# Side-chain changes in a minibinder against a DUF3617 family protein

The starting design was a 93-residue minibinder modelled against a DUF3617 family protein from Curvibacter sp. PAE-UM. All structures and binding changes described here came from computation, and none was checked experimentally.

Target sequence: MLGGMAWAESGPACLYTPADLSAALGHTPQEGVASKDGLGMQLCRYVGKDSPNRKFSVRIKTKCDQQRFEIHAKTMQSISGKANKPLSGIGDGAYFSPGGTAAMRLGAQCVELSGLRVGAKRVLTEADAGQLLSLAATRLGK

Starting binder: MLRLRLGPGETLSLAEMEKLAKNSKKLREALELAKKLAAKAIARNADVATVKSVEYSLYPVLPNFAAIRVRVTFEDDNGDPFYEDVYVEFRVN

Folding the sequences together gives this model.
Amino acid sequence: MLGGMAWAESGPACLYTPADLSAALGHTPQEGVASKDGLGMQLCRYVGKDSPNRKFSVRIKTKCDQQRFEIHAKTMQSISGKANKPLSGIGDGAYFSPGGTAAMRLGAQCVELSGLRVGAKRVLTEADAGQLLSLAATRLGK
Amino acid sequence: MLRLRLGPGETLSLAEMEKLAKNSKKLREALELAKKLAAKAIARNADVATVKSVEYSLYPVLPNFAAIRVRVTFEDDNGDPFYEDVYVEFRVN
Repeated sequence: MLGGMAWAESGPACLYTPADLSAALGHTPQEGVASKDGLGMQLCRYVGKDSPNRKFSVRIKTKCDQQRFEIHAKTMQSISGKANKPLSGIGDGAYFSPGGTAAMRLGAQCVELSGLRVGAKRVLTEADAGQLLSLAATRLGK
Repeated sequence: MLRLRLGPGETLSLAEMEKLAKNSKKLREALELAKKLAAKAIARNADVATVKSVEYSLYPVLPNFAAIRVRVTFEDDNGDPFYEDVYVEFRVN
């Protein structure tokens, strides 16, 4: 069966294998499950094998110009009350939000990573976000 | 014209947003979309968790942009909480 980011069956946002996510999440999740949000944007959700509330999500937004990218970045700052941290050398621009989310722009697309917390523990770190976004850029042919 | 007089970390509740939406088509449309996205987030988790709360918050983003965050808080079968956030950014008049 197909594996990895080239899986048409998994959907375009399923850019990672469970193995790709193991170090960043501290566990190996189940295979990503593709869906669309209420705007028709591509979503992939990875849930933990032992805890369904441990999840990691990838969203791909199309028609994502620099203005839309910057508006969402500022939304994350407004909600967190803290400055985003730029991630140099990734895509056409990238950042890590202290709330444990991250994003990059890649041409007319934006890739957004979110790792929800259980209790106080952050699942997605700045270093892990940078590595995952770099891998996403490679797999999207950028 | 929607004017937000909120400091950092301050927000408007759903009831406050619905009052303002009477005079702002942009806010009304954004709120309707936020409700739709929240319903889809609830549906994605319906088989593994129960909904404990749905919190709407309106944030200033830029002088001409605002965002609605909907935080849906869930509780799994073990009583452990988690949440899912959805966001709608929109231009204010």

The binder's second helix lay against target D37, L39, L43 and R45. Its three strands covered the target helix running from I71 to I79, while binder F82 reached target N53 and K55. Each mutant below carried one or two binder substitutions and was compared with the parent, meaning the best design up to that point.

## P to E at position 60 and R to I at position 69

Binder P60 made a backbone hydrogen bond to target S78, and binder R69 lay against target I79. The mutant came out far behind in the prediction, with no reliable bound arrangement. Losing proline's rigidity or arginine's reach may have mattered, but the two effects could not be separated.

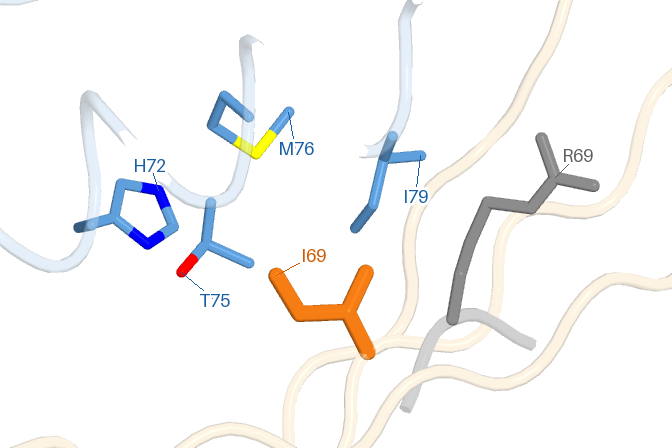
R to I at position 69 near target H72, T75, M76 and I79, with the old side chain gray, the new one orange and target residues blue. Dashes in these pictures mark polar contacts in a single prediction; the text counts only contacts that most of the models share.

## Y to T at position 59

Binder Y59 rested on target I79. Replacing it was expected to hurt badly. Threonine touched target S78 instead, probably being too short to cover the hydrophobic isoleucine as the ring had.

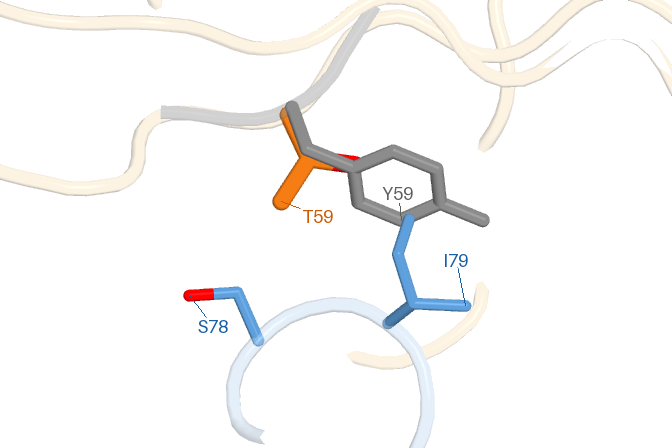
Y to T at position 59, with target S78 and I79.

## F to R at position 82

The ring of binder F82 sat against target N53 and K55. Arginine fell far behind in the prediction, and the complex could not be placed with confidence. A likely cause was trading a flat packing surface for a positive charge beside a lysine.

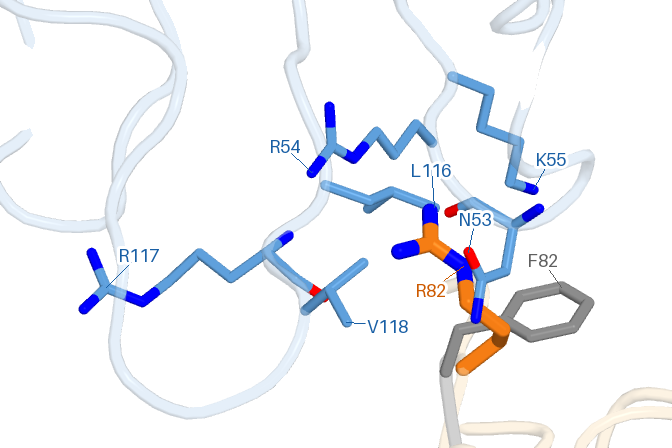
F to R at position 82, overlaid on the parent's pose near target N53, K55 and R117.

## L to M at position 62 and E to N at position 84

Binder L62 leaned on target K74, while binder E84 only grazed target K55. Together the substitutions were expected to hurt considerably, and no dependable pose emerged. Either the more flexible methionine or the loss of an acid near a lysine could have contributed.

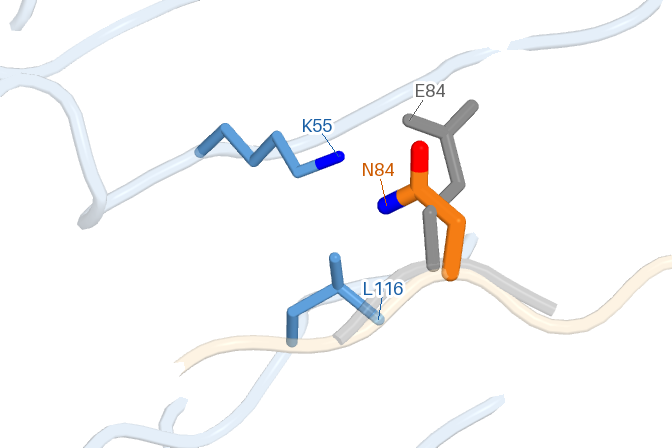
E to N at position 84, overlaid on the parent's pose beside target K55 and L116.

## R to F at position 44

Binder R44 touched target L43 and made a backbone hydrogen bond with target R45, whose positive charge lay close to its own. The mutant came out about level in the prediction, so the parent stayed. Phenylalanine lay against R45, and binder Y83 picked up target R117. Relief of repulsion may have offset the lost contacts.

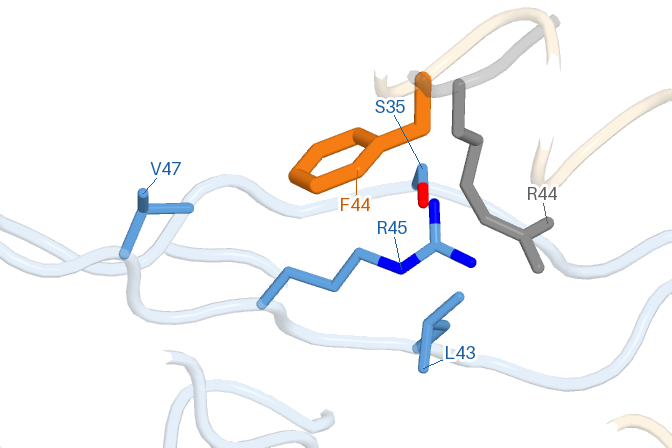
R to F at position 44, with target S35, L43, R45 and V47.

## D to K at position 76

Binder D76 made only glancing contact with target N53. The charge reversal was expected to hurt severely, leaving no trustworthy pose. So light a contact did not explain this, although a long, positive side chain may have suited the neighbouring target loop poorly.

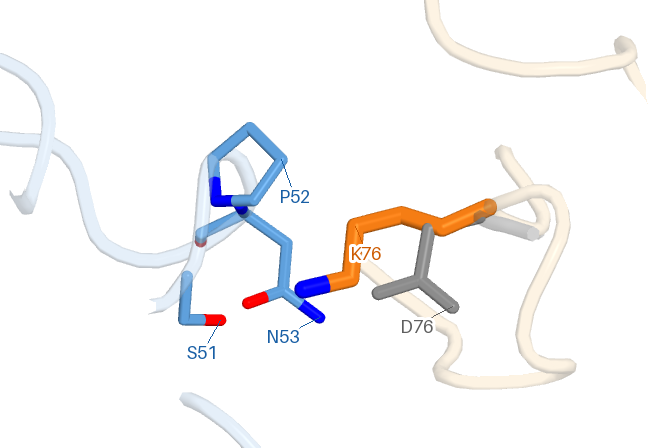
D to K at position 76, overlaid on the parent's pose near target S51, P52 and N53.

## E to M at position 89

Binder E89 nestled against target I71, H72 and T75, hydrogen bonding to the last two. Methionine came out far behind in the prediction, without a well-defined complex. It offered similar length but no carboxylate, which suggested that the hydrogen bonds were important.

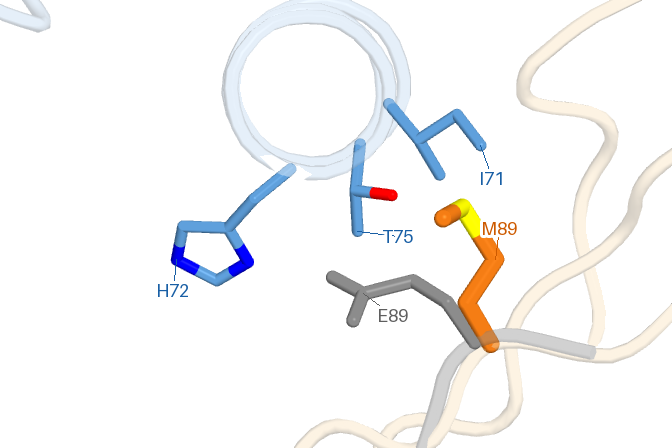
E to M at position 89, overlaid on the parent's pose by target I71, H72 and T75.

## R to D at position 44 and A to V at position 67

Binder R44 sat by target L43 and R45, and binder A67 touched target T75. The pair was expected to make little difference and was not kept. Aspartate formed a salt bridge with R45, and valine reached both T75 and target I79. However, binder Y87 lost target H72 and binder E89 lost target I71, perhaps cancelling those gains.

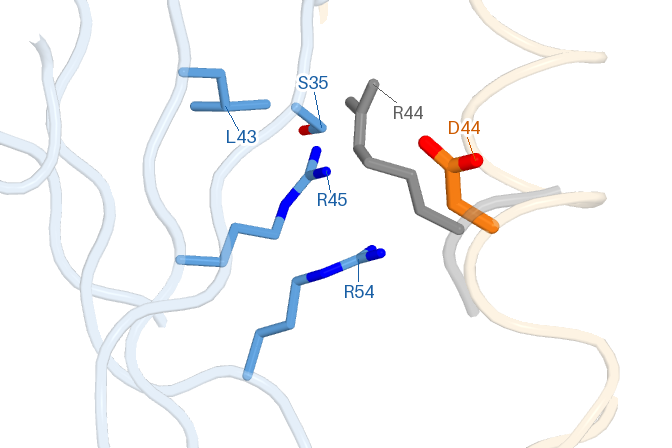
R to D at position 44, with target S35, L43, R45 and R54.

## P to Y at position 60

This time binder P60, with its backbone hydrogen bond to target S78, was changed alone. The prediction put the mutant far behind and gave no convincing pose. As with the earlier glutamate mutant, the backbone may have needed proline's restraint to present that bond.

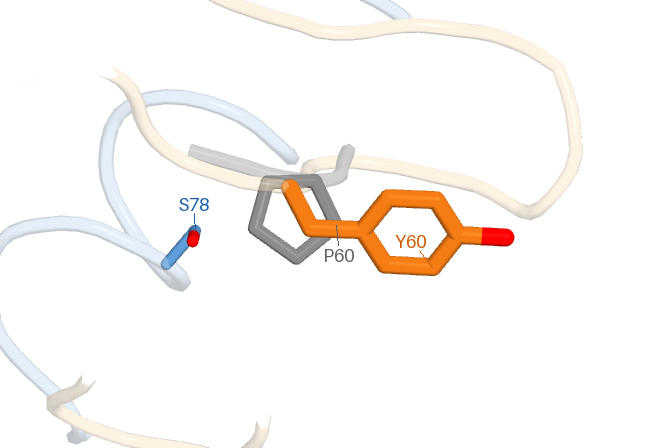
P to Y at position 60, beside target S78.

## L to V at position 37

Binder L37 lay against target L39. Valine came out ahead in the prediction, and this mutant became the parent. It touched both target G38 and L39, and binder V86 also reached L39. The shorter side chain plausibly let this target loop settle closer while preserving hydrophobic contact.

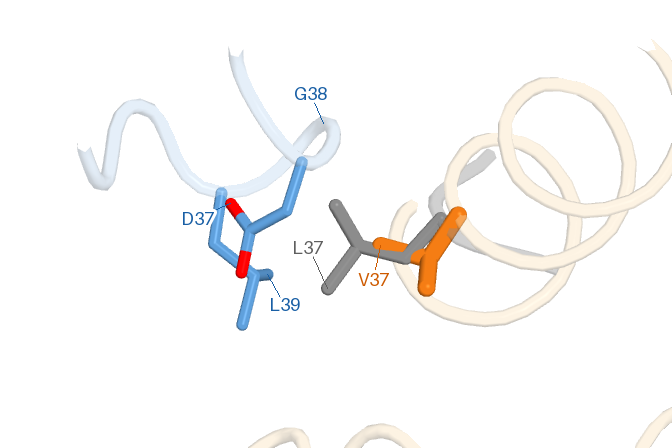
L to V at position 37, with target D37, G38 and L39.

## A to S at position 67 and E to Q at position 84

In the new parent, binder A67 touched target T75, and binder E84 formed a salt bridge with target K55. These substitutions were expected to hurt greatly, and the pose became uncertain. Glutamine could not keep the salt bridge and serine added polarity at a packing site, so either could have been responsible.

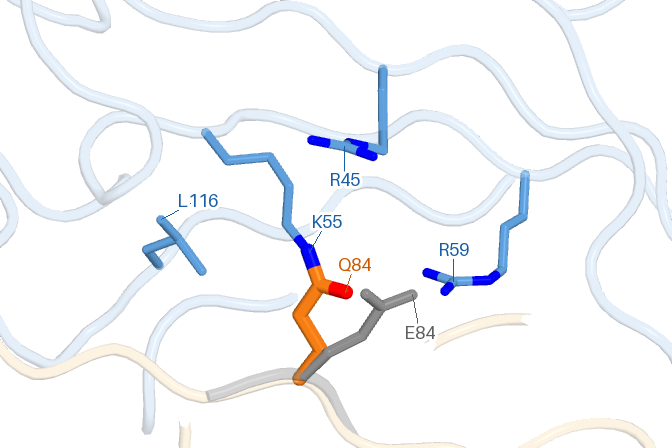
E to Q at position 84, overlaid on the parent's pose near target R45, K55, R59 and L116.

## P to A at position 81

Binder P81 rested against target V118. The mutant finished roughly even in the prediction and was not carried forward. Alanine hardly reached V118, suggesting that this contact contributed little.

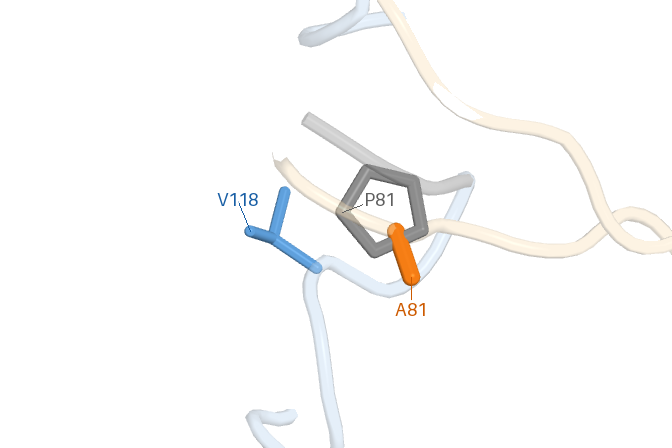
P to A at position 81, beside target V118.

## V to E at position 86

Binder V86 was in contact with target L39. Glutamate was expected to help, and it joined V37 in the parent. It accepted a hydrogen bond from the backbone of target G38, which apparently outweighed both the lost packing and the nearby negative charge of target D37.

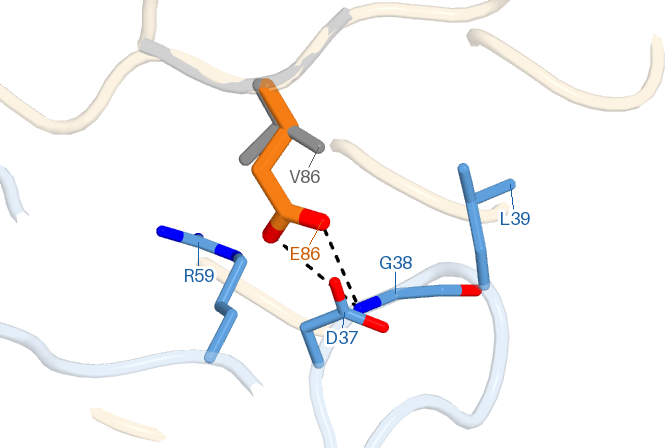
V to E at position 86, with target D37, G38, L39 and R59.

## V to T at position 61 and D to N at position 85

Binder V61 sat against target K74 and T75, while binder D85 just brushed target R59 and L116. This mutant landed far behind in the prediction, with no settled binding mode. A hydroxyl in place of a methyl may have spoiled the packing, or neutralising the aspartate may have weakened attraction to R59.

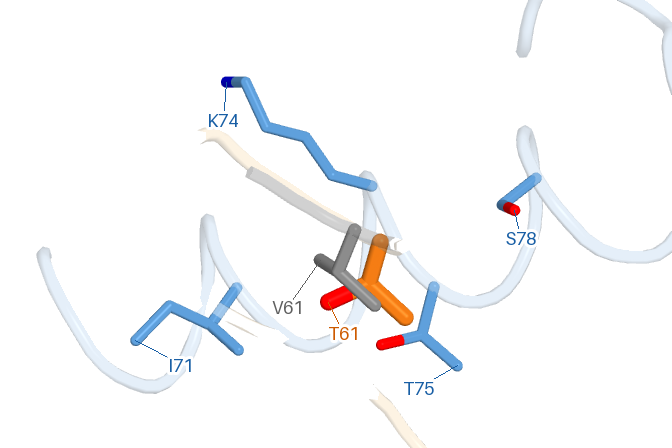
V to T at position 61, overlaid on the parent's pose near target I71, K74, T75 and S78.

## V to A at position 37 and V to I at position 61

Binder V37 covered target G38 and L39, and binder V61 met target K74 and T75. The combination was expected to hurt substantially. Isoleucine kept both partners, but alanine touched only G38, and binder L33 also lost L39. Binder E84 lost a salt bridge to target R45, while binder E86 gained one to target R59. Uncovering L39 was a plausible cause, though crowding by isoleucine could not be excluded.

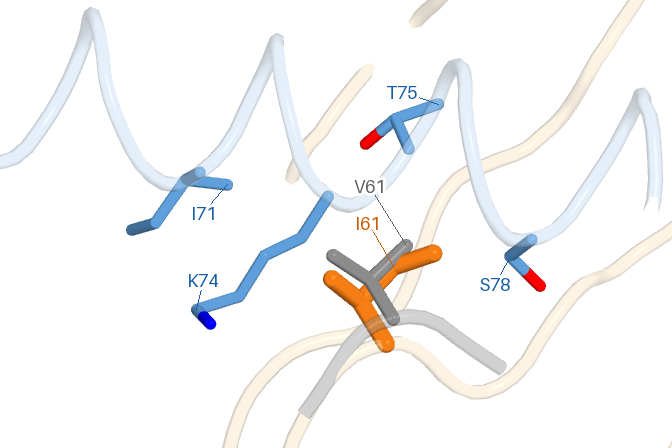
V to I at position 61, with target I71, K74, T75 and S78.

## N to D at position 78

Binder N78 sat in a loop with no consistent target contact. Aspartate came out behind in the prediction. It found no steady partner either, but binder D76 lost its contact with target P52, hinting at an indirect effect on the loop.

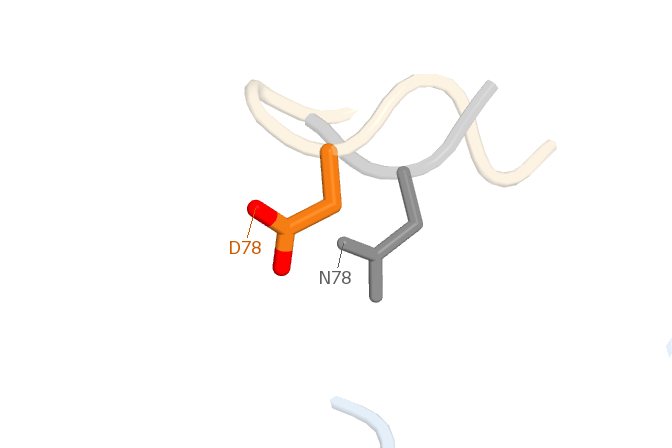
N to D at position 78, with no target residue close enough to draw.

## R to E at position 44

Binder R44 still touched target L43, close to the like charge of target R45. Glutamate was expected to hurt. It formed a salt bridge with R45, and binder N45 and E86 gained bonds to target K55 and R59, respectively. Yet E86 lost its hydrogen bond to target G38, binder A67 lost target T75, and binder E89 lost target I71. As in the aspartate mutant, the new charge pair seemed to come at the expense of fit elsewhere.

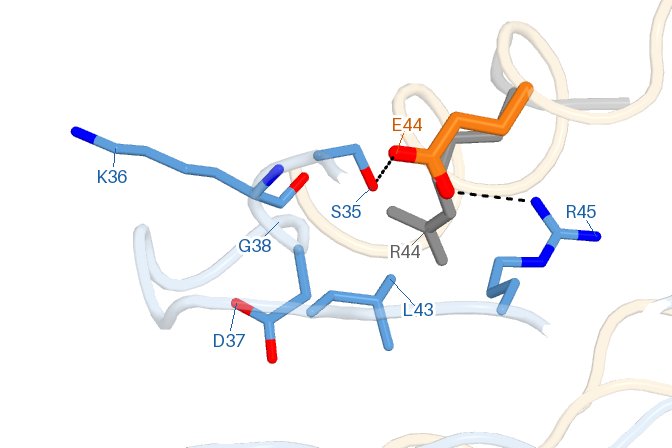
R to E at position 44, with target S35, K36, D37, G38, L43 and R45.

## V to Y at position 61 and A to L at position 67

Binder V61 and A67 both touched target T75, with V61 also meeting target K74. The mutant trailed far behind in the prediction and had no credible pose. Two larger side chains probably overfilled the space against the target helix, though neither was tried alone.

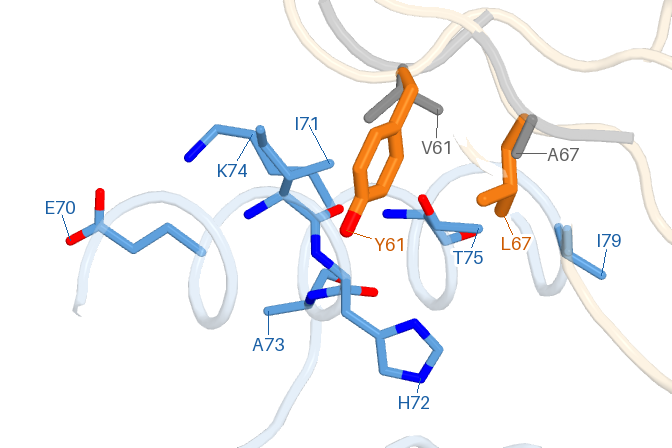
V to Y at position 61 and A to L at position 67, overlaid on the parent's pose near target I71, K74, T75 and I79.

## D to A at position 76 and D to E at position 80

Binder D76 lay against target P52, and binder D80 only skimmed target N53. The pair came out ahead in the prediction and was kept. Alanine retained the P52 contact, glutamate hydrogen bonded to target S51, and binder F82 gained P52. Longer reach at 80 and a small nonpolar group at 76 may both have suited this loop, but neither could be credited separately.

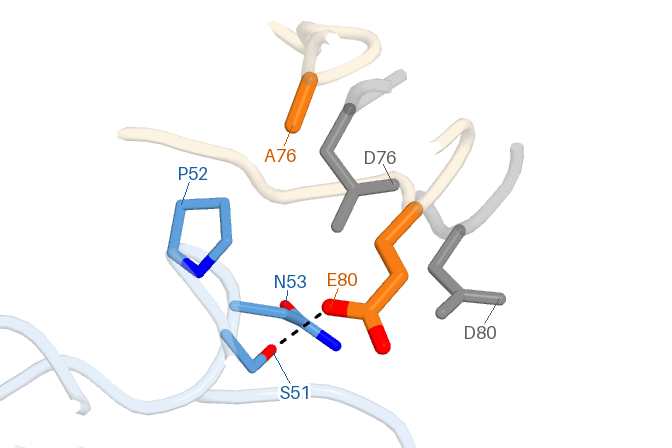
D to E at position 80 and D to A at position 76, with target S51, P52 and N53.

## The final design and the target's preferences

That mutant was the best overall, far ahead of the start in the prediction and with a confidently modelled interface. It carried L to V at position 37, D to A at position 76, D to E at position 80 and V to E at position 86.

Final binder: MLRLRLGPGETLSLAEMEKLAKNSKKLREALELAKKVAAKAIARNADVATVKSVEYSLYPVLPNFAAIRVRVTFEADNGEPFYEDEYVEFRVN

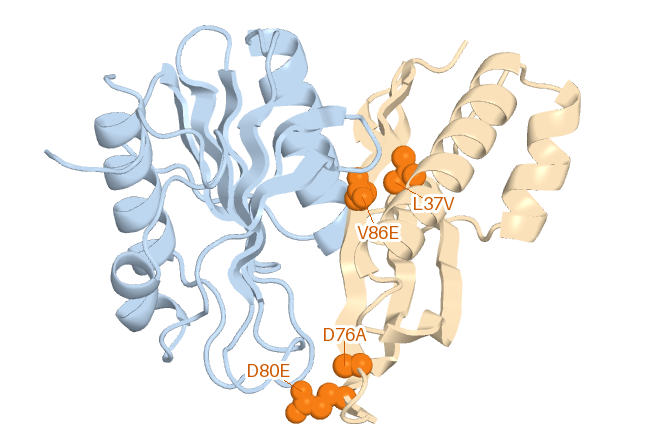
The whole final complex, with the target pale blue, the binder pale orange and the side chains that differ from the start as orange spheres.

Along the target helix, the predictions favored an aromatic residue at binder position 59 against I79, proline at 60 beside S78, and glutamate at 89 bonding to H72 and T75. Compact nonpolar residues at binder positions 61 and 67 also appeared suitable, though that evidence came from paired substitutions.

At the target's G38 and L39, the predictions favored binder V37 for packing and E86 for a backbone hydrogen bond. Around target S51 to N53, they favored binder F82 and the combination of A76 with E80. Keeping binder E84 near the target's basic residues looked prudent, although it was never changed alone.

The predictions argued against positive charges at binder positions 76 and 82, aspartate at 78, and enlarging 61 and 67 together. They also gave no advantage to mutants with an acid at binder position 44, where a new salt bridge to target R45 came with lost contacts elsewhere.